Researcher: The target is the extradiol ring-cleavage dioxygenase LigAB LigA subunit domain-containing protein from Gammaproteobacteria.

Target sequence: MSTLSQFINDLATNLKLQQDFLDDPAATMQSYGLQSHEIDAVLAGDKVKVEQLTGHAVLPVTFIFPAK

Starting nanobody, numbered sequentially along the chain: EVQLVESGGGVVQPGGSLRLSCAASGFTFSKHAMSWVRQAPGKGPEWVSWISMNGWFTFYADSVKGRFTISRDNSKNTLYLQMNSLRPEDTALYYCITDKKFARYLSSSSQGTLVTVSS

Computed backbone of the complex, before any changes:
């Protein structure tokens, strides 16, 4: 399981990590051990890149896709 | 000059709804993830929600999940917060921010929009 997959899974259930992410998403991801290209993909909303980096792993964090 | 202008606040009863808007100008809105933050009287700032640059990823504080929806329209340089099932504890000054590193390099002013939920 990639570091990005671990972060997404942990984010779904870890209240402290959730609060840290809301305060400063980039700093939180960097401190968690994510690389710059992973951080950029999350911030941009690059669904394809995130799925590639996680290897089509289950994304347990509730991402709410915008209504069109 | 960088500006973020919030609107849509008001006084509503518990269970009511409001839609907040944040109009952005002076920068490339679509290149910045955005957040809503609120500050209740006598409390520190509380992050409410976050949205990615293209709007595909969203995240919510537990206290608002299922009741609030963040969205953006990059063609209008506007960020939104739809607030449903409002509670008295949602009473606060709401304001939008861009990411901390970008905000540090730009002159921005934000007055916020006041939401009051009372019976």
């Amino acid at each position: 399981m990639s570091t990005l997959s671990q972060f997404i899974n942990d984010l779904a259930t870890n209240l402290k990590l959730q609060q840290d992410f809301l305060d400063d998403p980039a700093a939180t991801m960097q401190s968690y051990g994510l690389q710059s290209h992973e951080i950029d993909a999350v911030l941009a909303g690059d669904k394809v890149k995130v799925e590639q980096l996680t290897g089509h792993a289950v994304l347990p964090v509730t991402f709410i896709f915008p209504a069109k | 000059e960088v500006q973020l202008v919030e609107s849509g606040g008001g006084v509503v009863q518990p269970g009511g709804s409001l839609r907040l808007s944040c109009a952005a100008s002076g920068f490339t809105f679509s290149k910045h993830a955005m957040s809503w933050v609120r500050q209740a009287p006598g409390k520190g700032p509380e992050w409410v929600s976050w949205i990615s640059m293209n709007g595909w990823f969203t995240f919510y504080a537990d206290s608002v999940k299922g009741r609030f929806t963040i969205s953006r329209d990059n063609s209008k340089n506007t960020l939104y917060l739809q607030m449903n099932s409002l509670r008295p504890e949602d009473t606060a000054l709401y304001y939008c921010i861009t990411d901390k590193k970008f905000a540090r390099y730009l002159s921005s002013s934000s007055q916020g929009t006041l939401v009051t939920v009372s019976s």

Modeller: All structures and binding outcomes here are computed predictions, not measurements.

Researcher: Is the first binder edit, D99M, likely to harm binding?

Modeller: No, it is predicted to help, and it becomes the current lead. Binder Asp99 has no consistent partner, whereas methionine rests against target Asp24 and Pro25. Replacing a negative charge near an acidic patch with a nonpolar chain may explain the gain. Elsewhere, binder Pro45, Trp47 and Asp62 gain contacts with target Gln19, Phe21 and Ala12, respectively, while binder Trp56 leaves target Gly45.

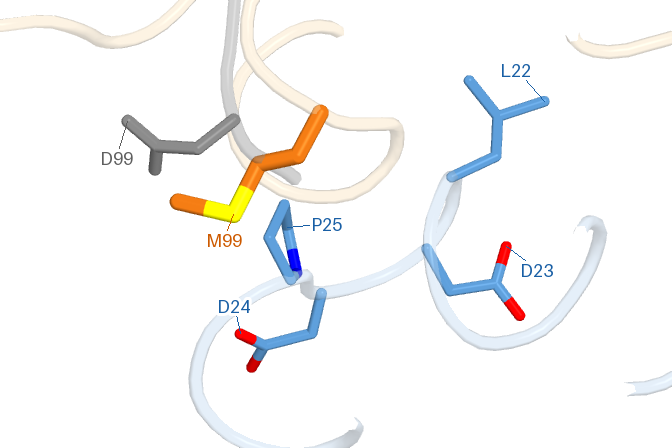
D99M beside target Asp24 and Pro25, with the old side chain gray and overlaid on the new pose, the new one orange and target residues blue. Each close-up shows one of several predicted models, with close polar atoms joined by dashes; some don't hold up in repeat predictions, and the text doesn't count them.

Researcher: After M53D/T58Q, how well does the nanobody bind?

Modeller: Probably far less well, with no reliable pose. Binder Met53 lies against target Leu43 and Ala44, and binder Thr58 hydrogen-bonds to the backbone of target Val61. Aspartate may suit that nonpolar patch poorly, but either edit could be responsible.

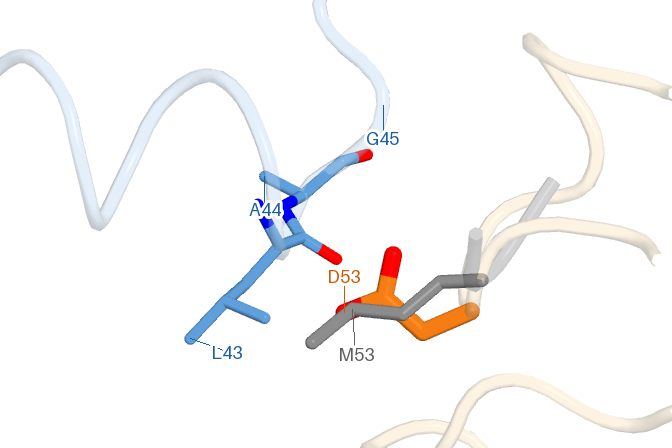
M53D near target Leu43, Ala44 and Gly45.

Researcher: True or false: F57L would boost affinity.

Modeller: False; predicted affinity drops sharply. Binder Phe57 contacts target Val42, Gly45, Val50 and Val58, and the leucine variant cannot be placed with confidence. In this background, the interface may depend on the ring's broad surface.

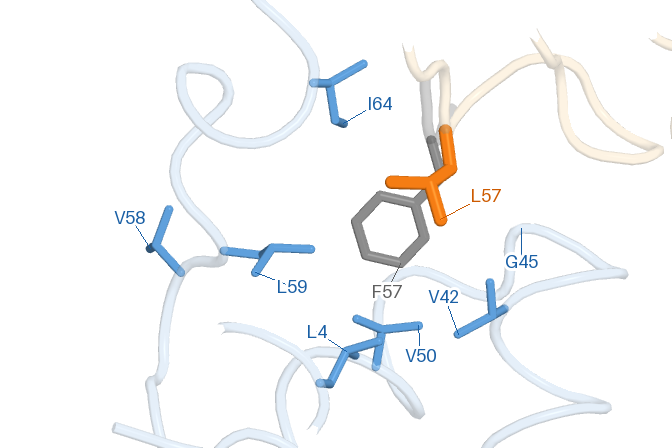
F57L among target Val42, Gly45, Val50 and Val58.

Researcher: Is F57W/M99N likely to be harmful?

Modeller: Yes, likely very harmful, and no dependable complex emerges. Tryptophan may crowd the site of binder Phe57, while polar asparagine may lose methionine's packing against target Asp24 and Pro25. This trial cannot separate the two.

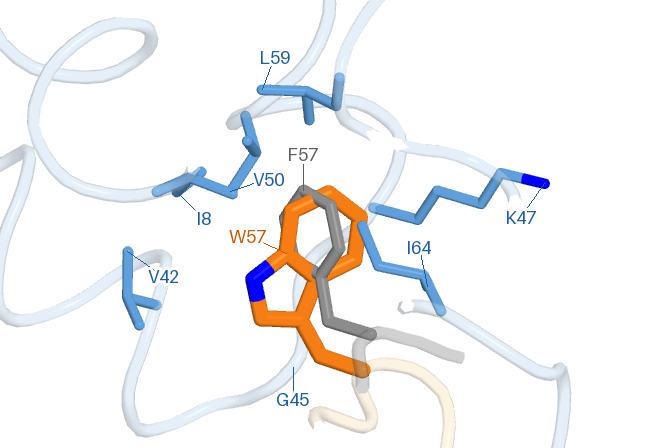
F57W near target Val42, Gly45, Lys47 and Val50.

Researcher: How well does it bind after M99I?

Modeller: Probably much less well. Isoleucine keeps methionine's contact with target Pro25 but loses Asp24. Being hydrophobic seems insufficient here: a shorter side chain that branches next to the backbone may lack the necessary reach or shape.

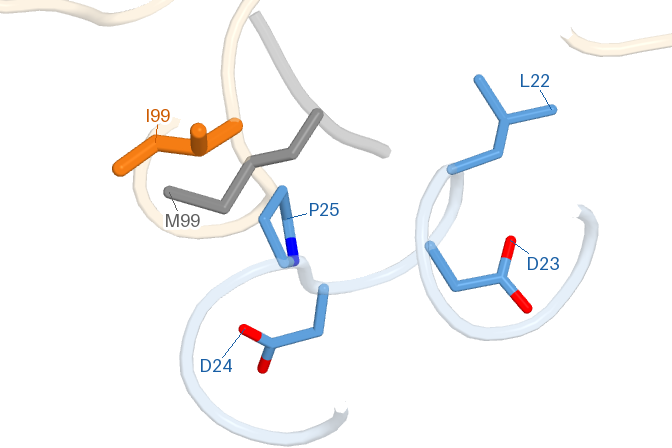
M99I beside target Leu22, Asp23, Asp24 and Pro25.

Researcher: True or false: K100R would raise affinity.

Modeller: False; modelled affinity falls steeply, and the pose becomes uncertain. Binder Lys100 only grazes target Leu22 and Asp23, and arginine keeps the positive charge, so the contacts do not explain the loss.

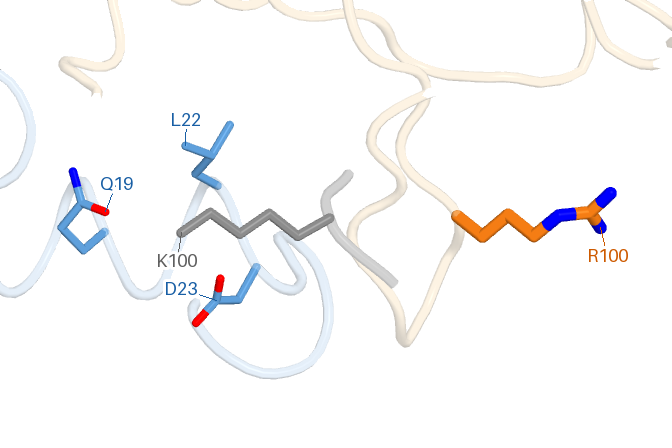
K100R overlaid on the earlier pose, near target Gln19, Leu22 and Asp23.

Researcher: Should W50I/M99N be expected to hurt binding?

Modeller: Yes, severely in the prediction, which offers no convincing pose. Binder Trp50 covers target Phe21, Val42 and Leu43, a hydrophobic patch that isoleucine may be too small to span. Binder Met99 is replaced too, so neither edit takes the blame alone.

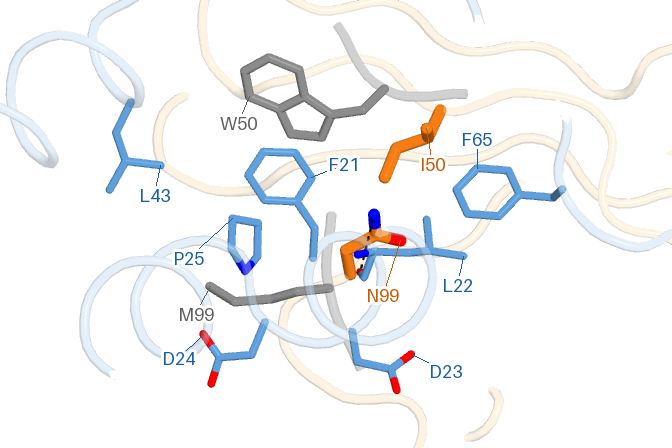
W50I/M99N near target Phe21, Asp24, Pro25 and Leu43.

Researcher: After A33P/F57L, how well does it bind?

Modeller: Probably better, and both edits join D99M in the current lead. Binder Ala33 only brushes target Leu43, whereas proline packs against it. Binder Leu57 keeps just target Val42 from phenylalanine's partners, but neighbouring binder Trp56 picks up target Gly45 and Val50. Since F57L alone fares far worse, proline appears to make the difference, perhaps by adding nonpolar contact and stiffening its loop. Whether leucine itself helps alongside proline is unresolved.

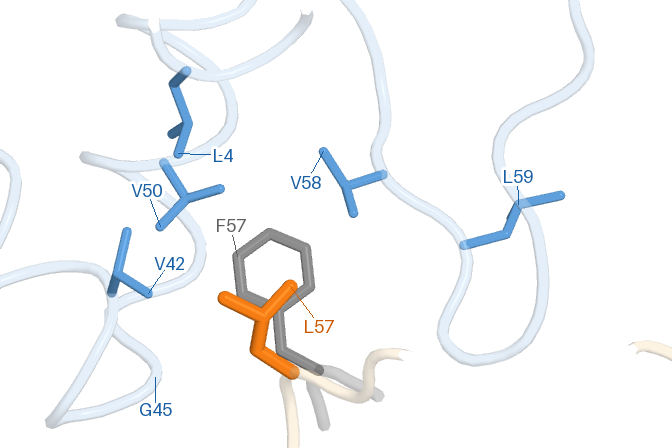
F57L with target Val42, Gly45, Val50 and Val58.

Researcher: True or false: F59A would strengthen binding.

Modeller: False; binding is predicted to weaken greatly, leaving no trustworthy pose. Binder Phe59 nestles among target Ile8, Leu11, Phe21 and Val42. Alanine's methyl group probably leaves this hydrophobic pocket between helices largely empty.

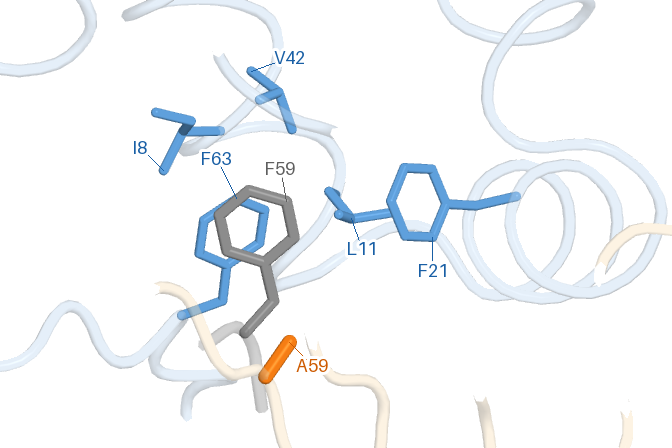
F59A among target Ile8, Leu11, Phe21 and Val42.

Researcher: Is M53I likely to damage binding?

Modeller: Yes, the predicted loss is large. Yet isoleucine keeps methionine's backbone hydrogen bond to target Leu43 and its packing against Leu43 and Ala44. Binder Trp56 does lose target Val50, so branching may shift the loop, but the contacts hardly account for so large an effect.

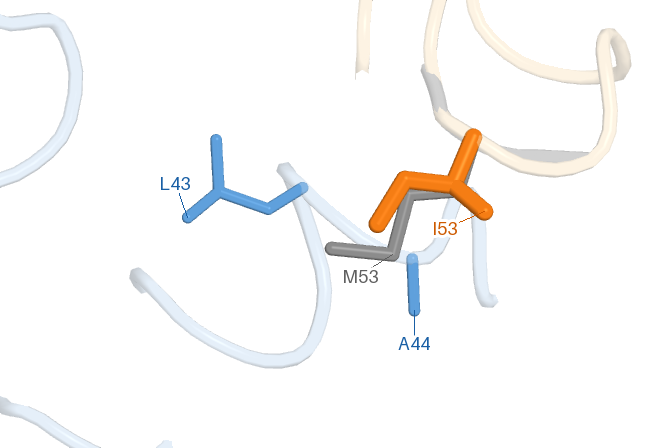
M53I beside target Leu43 and Ala44.

Researcher: How does binding look after N54P/F59D?

Modeller: Probably far weaker, with no well-defined complex. Binder Asn54 hydrogen-bonds to the backbone of target Ala44 and Gly45, and proline has neither a backbone NH nor a side-chain amide. Aspartate would also bring a charge into the pocket that binder Phe59 fills. Either might be enough.

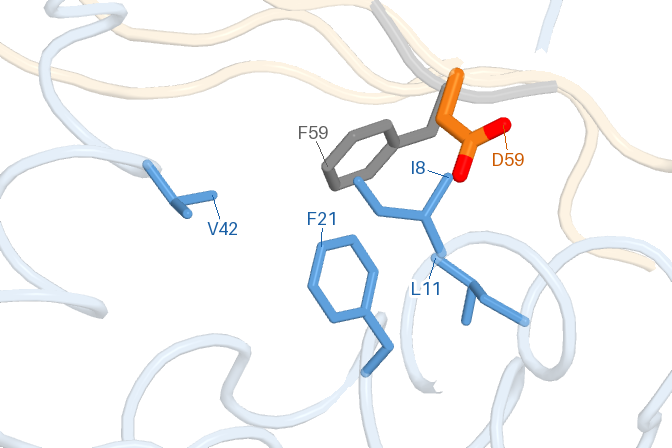
F59D overlaid on the earlier pose, among target Ile8, Leu11, Phe21 and Val42.

Researcher: True or false: W50V/I97F would improve affinity.

Modeller: False; computed affinity is far lower, and the placement is unreliable. Valine probably cannot replace tryptophan's coverage of target Phe21, Val42 and Leu43. Binder Ile97 only skims target Leu22, but a bulky ring there could also contribute.

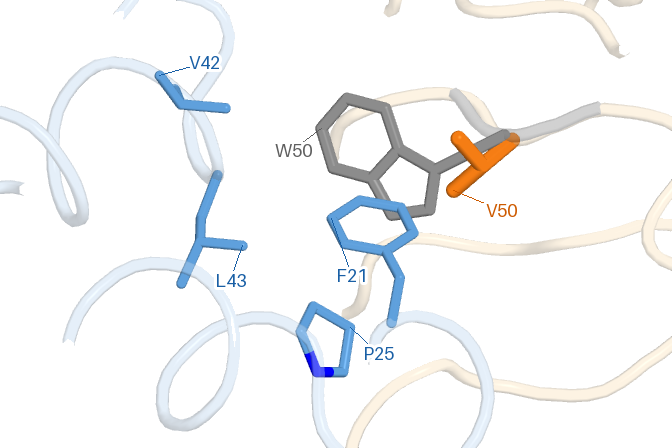
W50V overlaid on the earlier pose, near target Phe21, Val42 and Leu43.

Researcher: Is K101S likely to be detrimental?

Modeller: Yes, likely very much so, with no credible pose. Binder Lys101 makes only marginal contact with target Asp23 and Asp24. Serine may forfeit a longer-range attraction to those acidic residues, though direct contacts explain little.

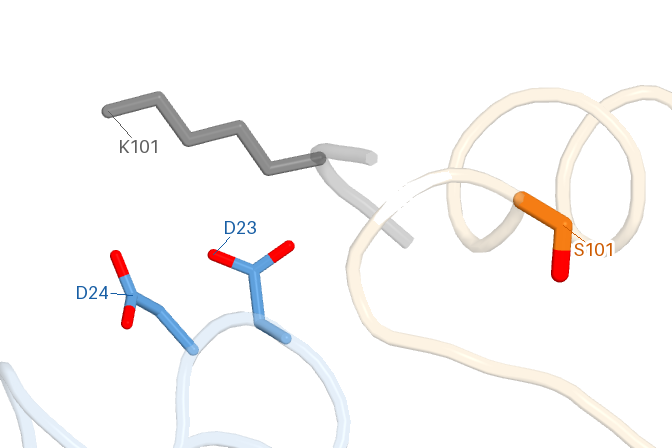
K101S overlaid on the earlier pose, near target Asp23 and Asp24.

Researcher: After T58S, how well does it bind?

Modeller: Probably about as well as before, so the current lead keeps threonine. In that design, binder Thr58 hydrogen-bonds to the backbone of target Pro60. Serine merely grazes target Phe63, and binder Trp56 loses target Gly45. That hydrogen bond therefore seems dispensable.

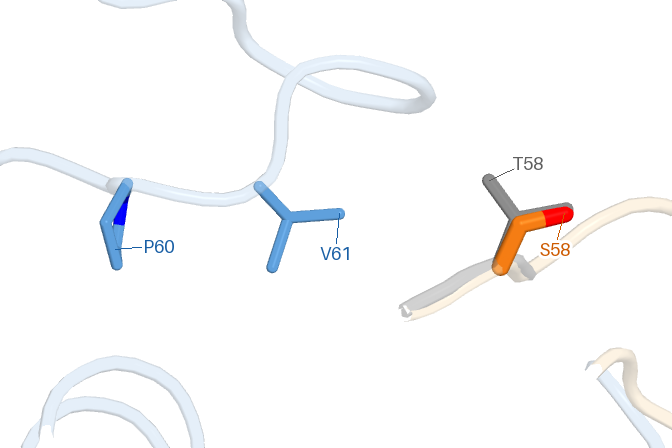
T58S near target Pro60 and Val61.

Researcher: True or false: N54L/K100V would boost affinity.

Modeller: False; expected affinity goes far down, and the pose is unresolved. Leucine lacks the amide that binder Asn54 offers the target backbone around Ala44 and Gly45. Binder Lys100 now lies against target Leu22 and shares a backbone hydrogen bond with it, which branched valine might disturb. Their separate effects are unknown.

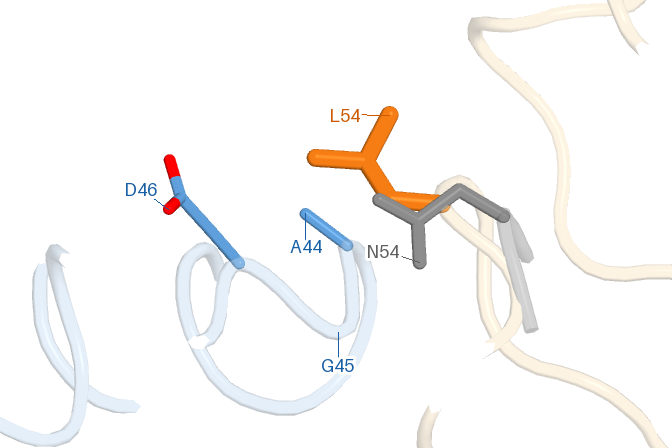
N54L beside target Ala44, Gly45 and Asp46.

Researcher: Is M99F likely to harm binding?

Modeller: No, it is likely beneficial, and it enters the current lead. Methionine contacts target Asp24 and Pro25, while phenylalanine contacts Asp23 and Pro25. Aromatic rings often stack well on proline, and phenylalanine offers reach without isoleucine's early branch, which may explain the preference.

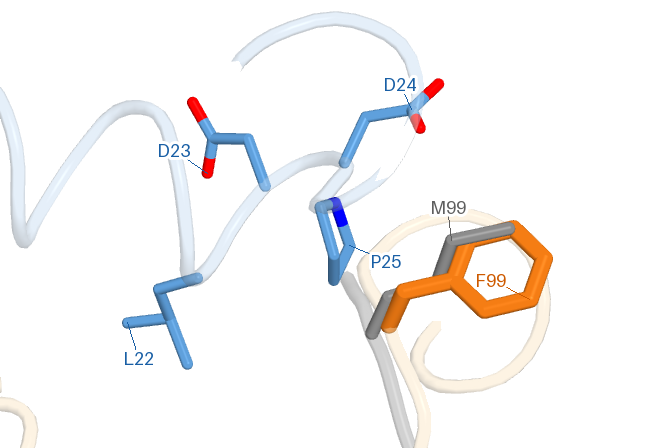
M99F beside target Asp23, Asp24 and Pro25.

Researcher: How well does the nanobody bind with S52Y?

Modeller: Probably far less well, and it finds no clear position on the target. Binder Ser52 lightly touches the target stretch from Val42 to Gly45. Tyrosine probably needs too much room, prising apart the neighbouring backbone hydrogen bonds.

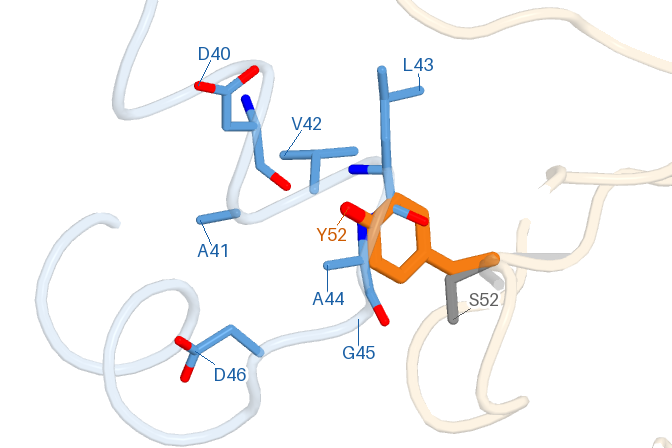
S52Y overlaid on the earlier pose, beside target Val42, Leu43, Ala44 and Gly45.

Researcher: True or false: T58V/T98Q would increase affinity.

Modeller: False; predicted affinity is much lower. Binder Thr58 has no consistent partner in the current lead, and valine just brushes target Val61 and Thr62. Binder Thr98 grazes target Pro25, a contact glutamine loses. These small changes neither explain the drop nor single out an edit.

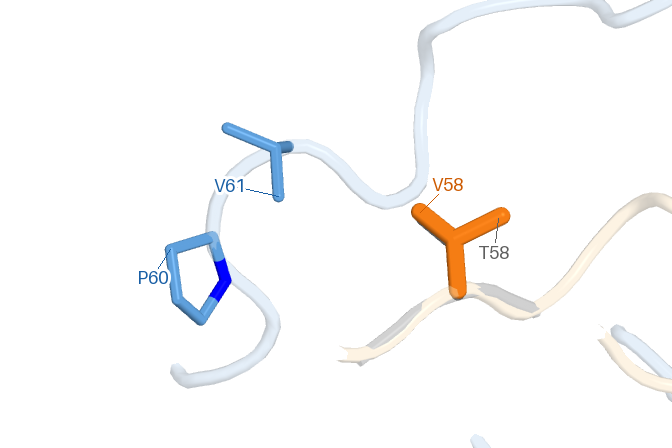
T58V near target Pro60 and Val61.

Researcher: Which design ranks best overall?

Modeller: The one carrying A33P/F57L/D99F relative to the start. It is predicted to bind far better than the starting nanobody, with a confidently modelled interface.

Its sequence is: EVQLVESGGGVVQPGGSLRLSCAASGFTFSKHPMSWVRQAPGKGPEWVSWISMNGWLTFYADSVKGRFTISRDNSKNTLYLQMNSLRPEDTALYYCITFKKFARYLSSSSQGTLVTVSS

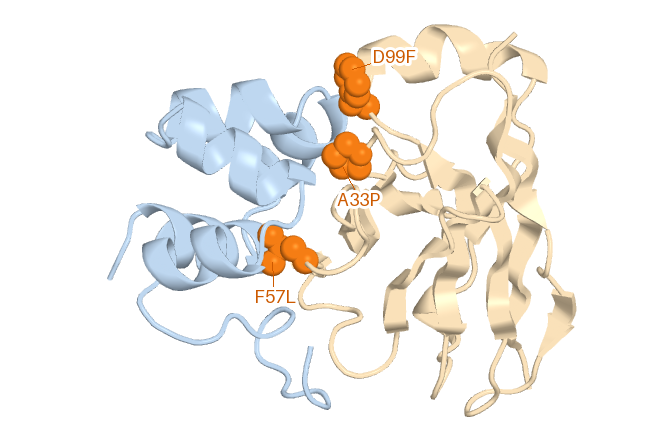
The final complex, with the target pale blue, the binder pale orange and the side chains changed by A33P/F57L/D99F as orange spheres.

Researcher: What does this target want from a binder?

Modeller: The predictions favor broad hydrophobic coverage of its helices. Binder Phe59 fills the pocket of target Ile8, Leu11, Phe21 and Val42, and binder Trp50 spans target Phe21, Val42 and Leu43. Binder Trp47 and Trp56 extend that aromatic surface, though no trial varies them. Binder Pro33 adds packing against target Leu43, and with it present, binder Leu57 suffices against target Val42 and Val50.

Along target Leu43 to Gly45, they favor a binder loop with small Ser52, unbranched Met53 and hydrogen-bonding Asn54. At target Asp23 to Pro25, they favor phenylalanine at binder position 99, then methionine, over aspartate or isoleucine, with binder Lys100 and Lys101 retained. Binder position 58 tolerates serine.

They argue against shrinking binder Phe59, putting bulk at position 52 or assuming that similar side chains are interchangeable, since M53I, M99I and K100R all bring large predicted losses.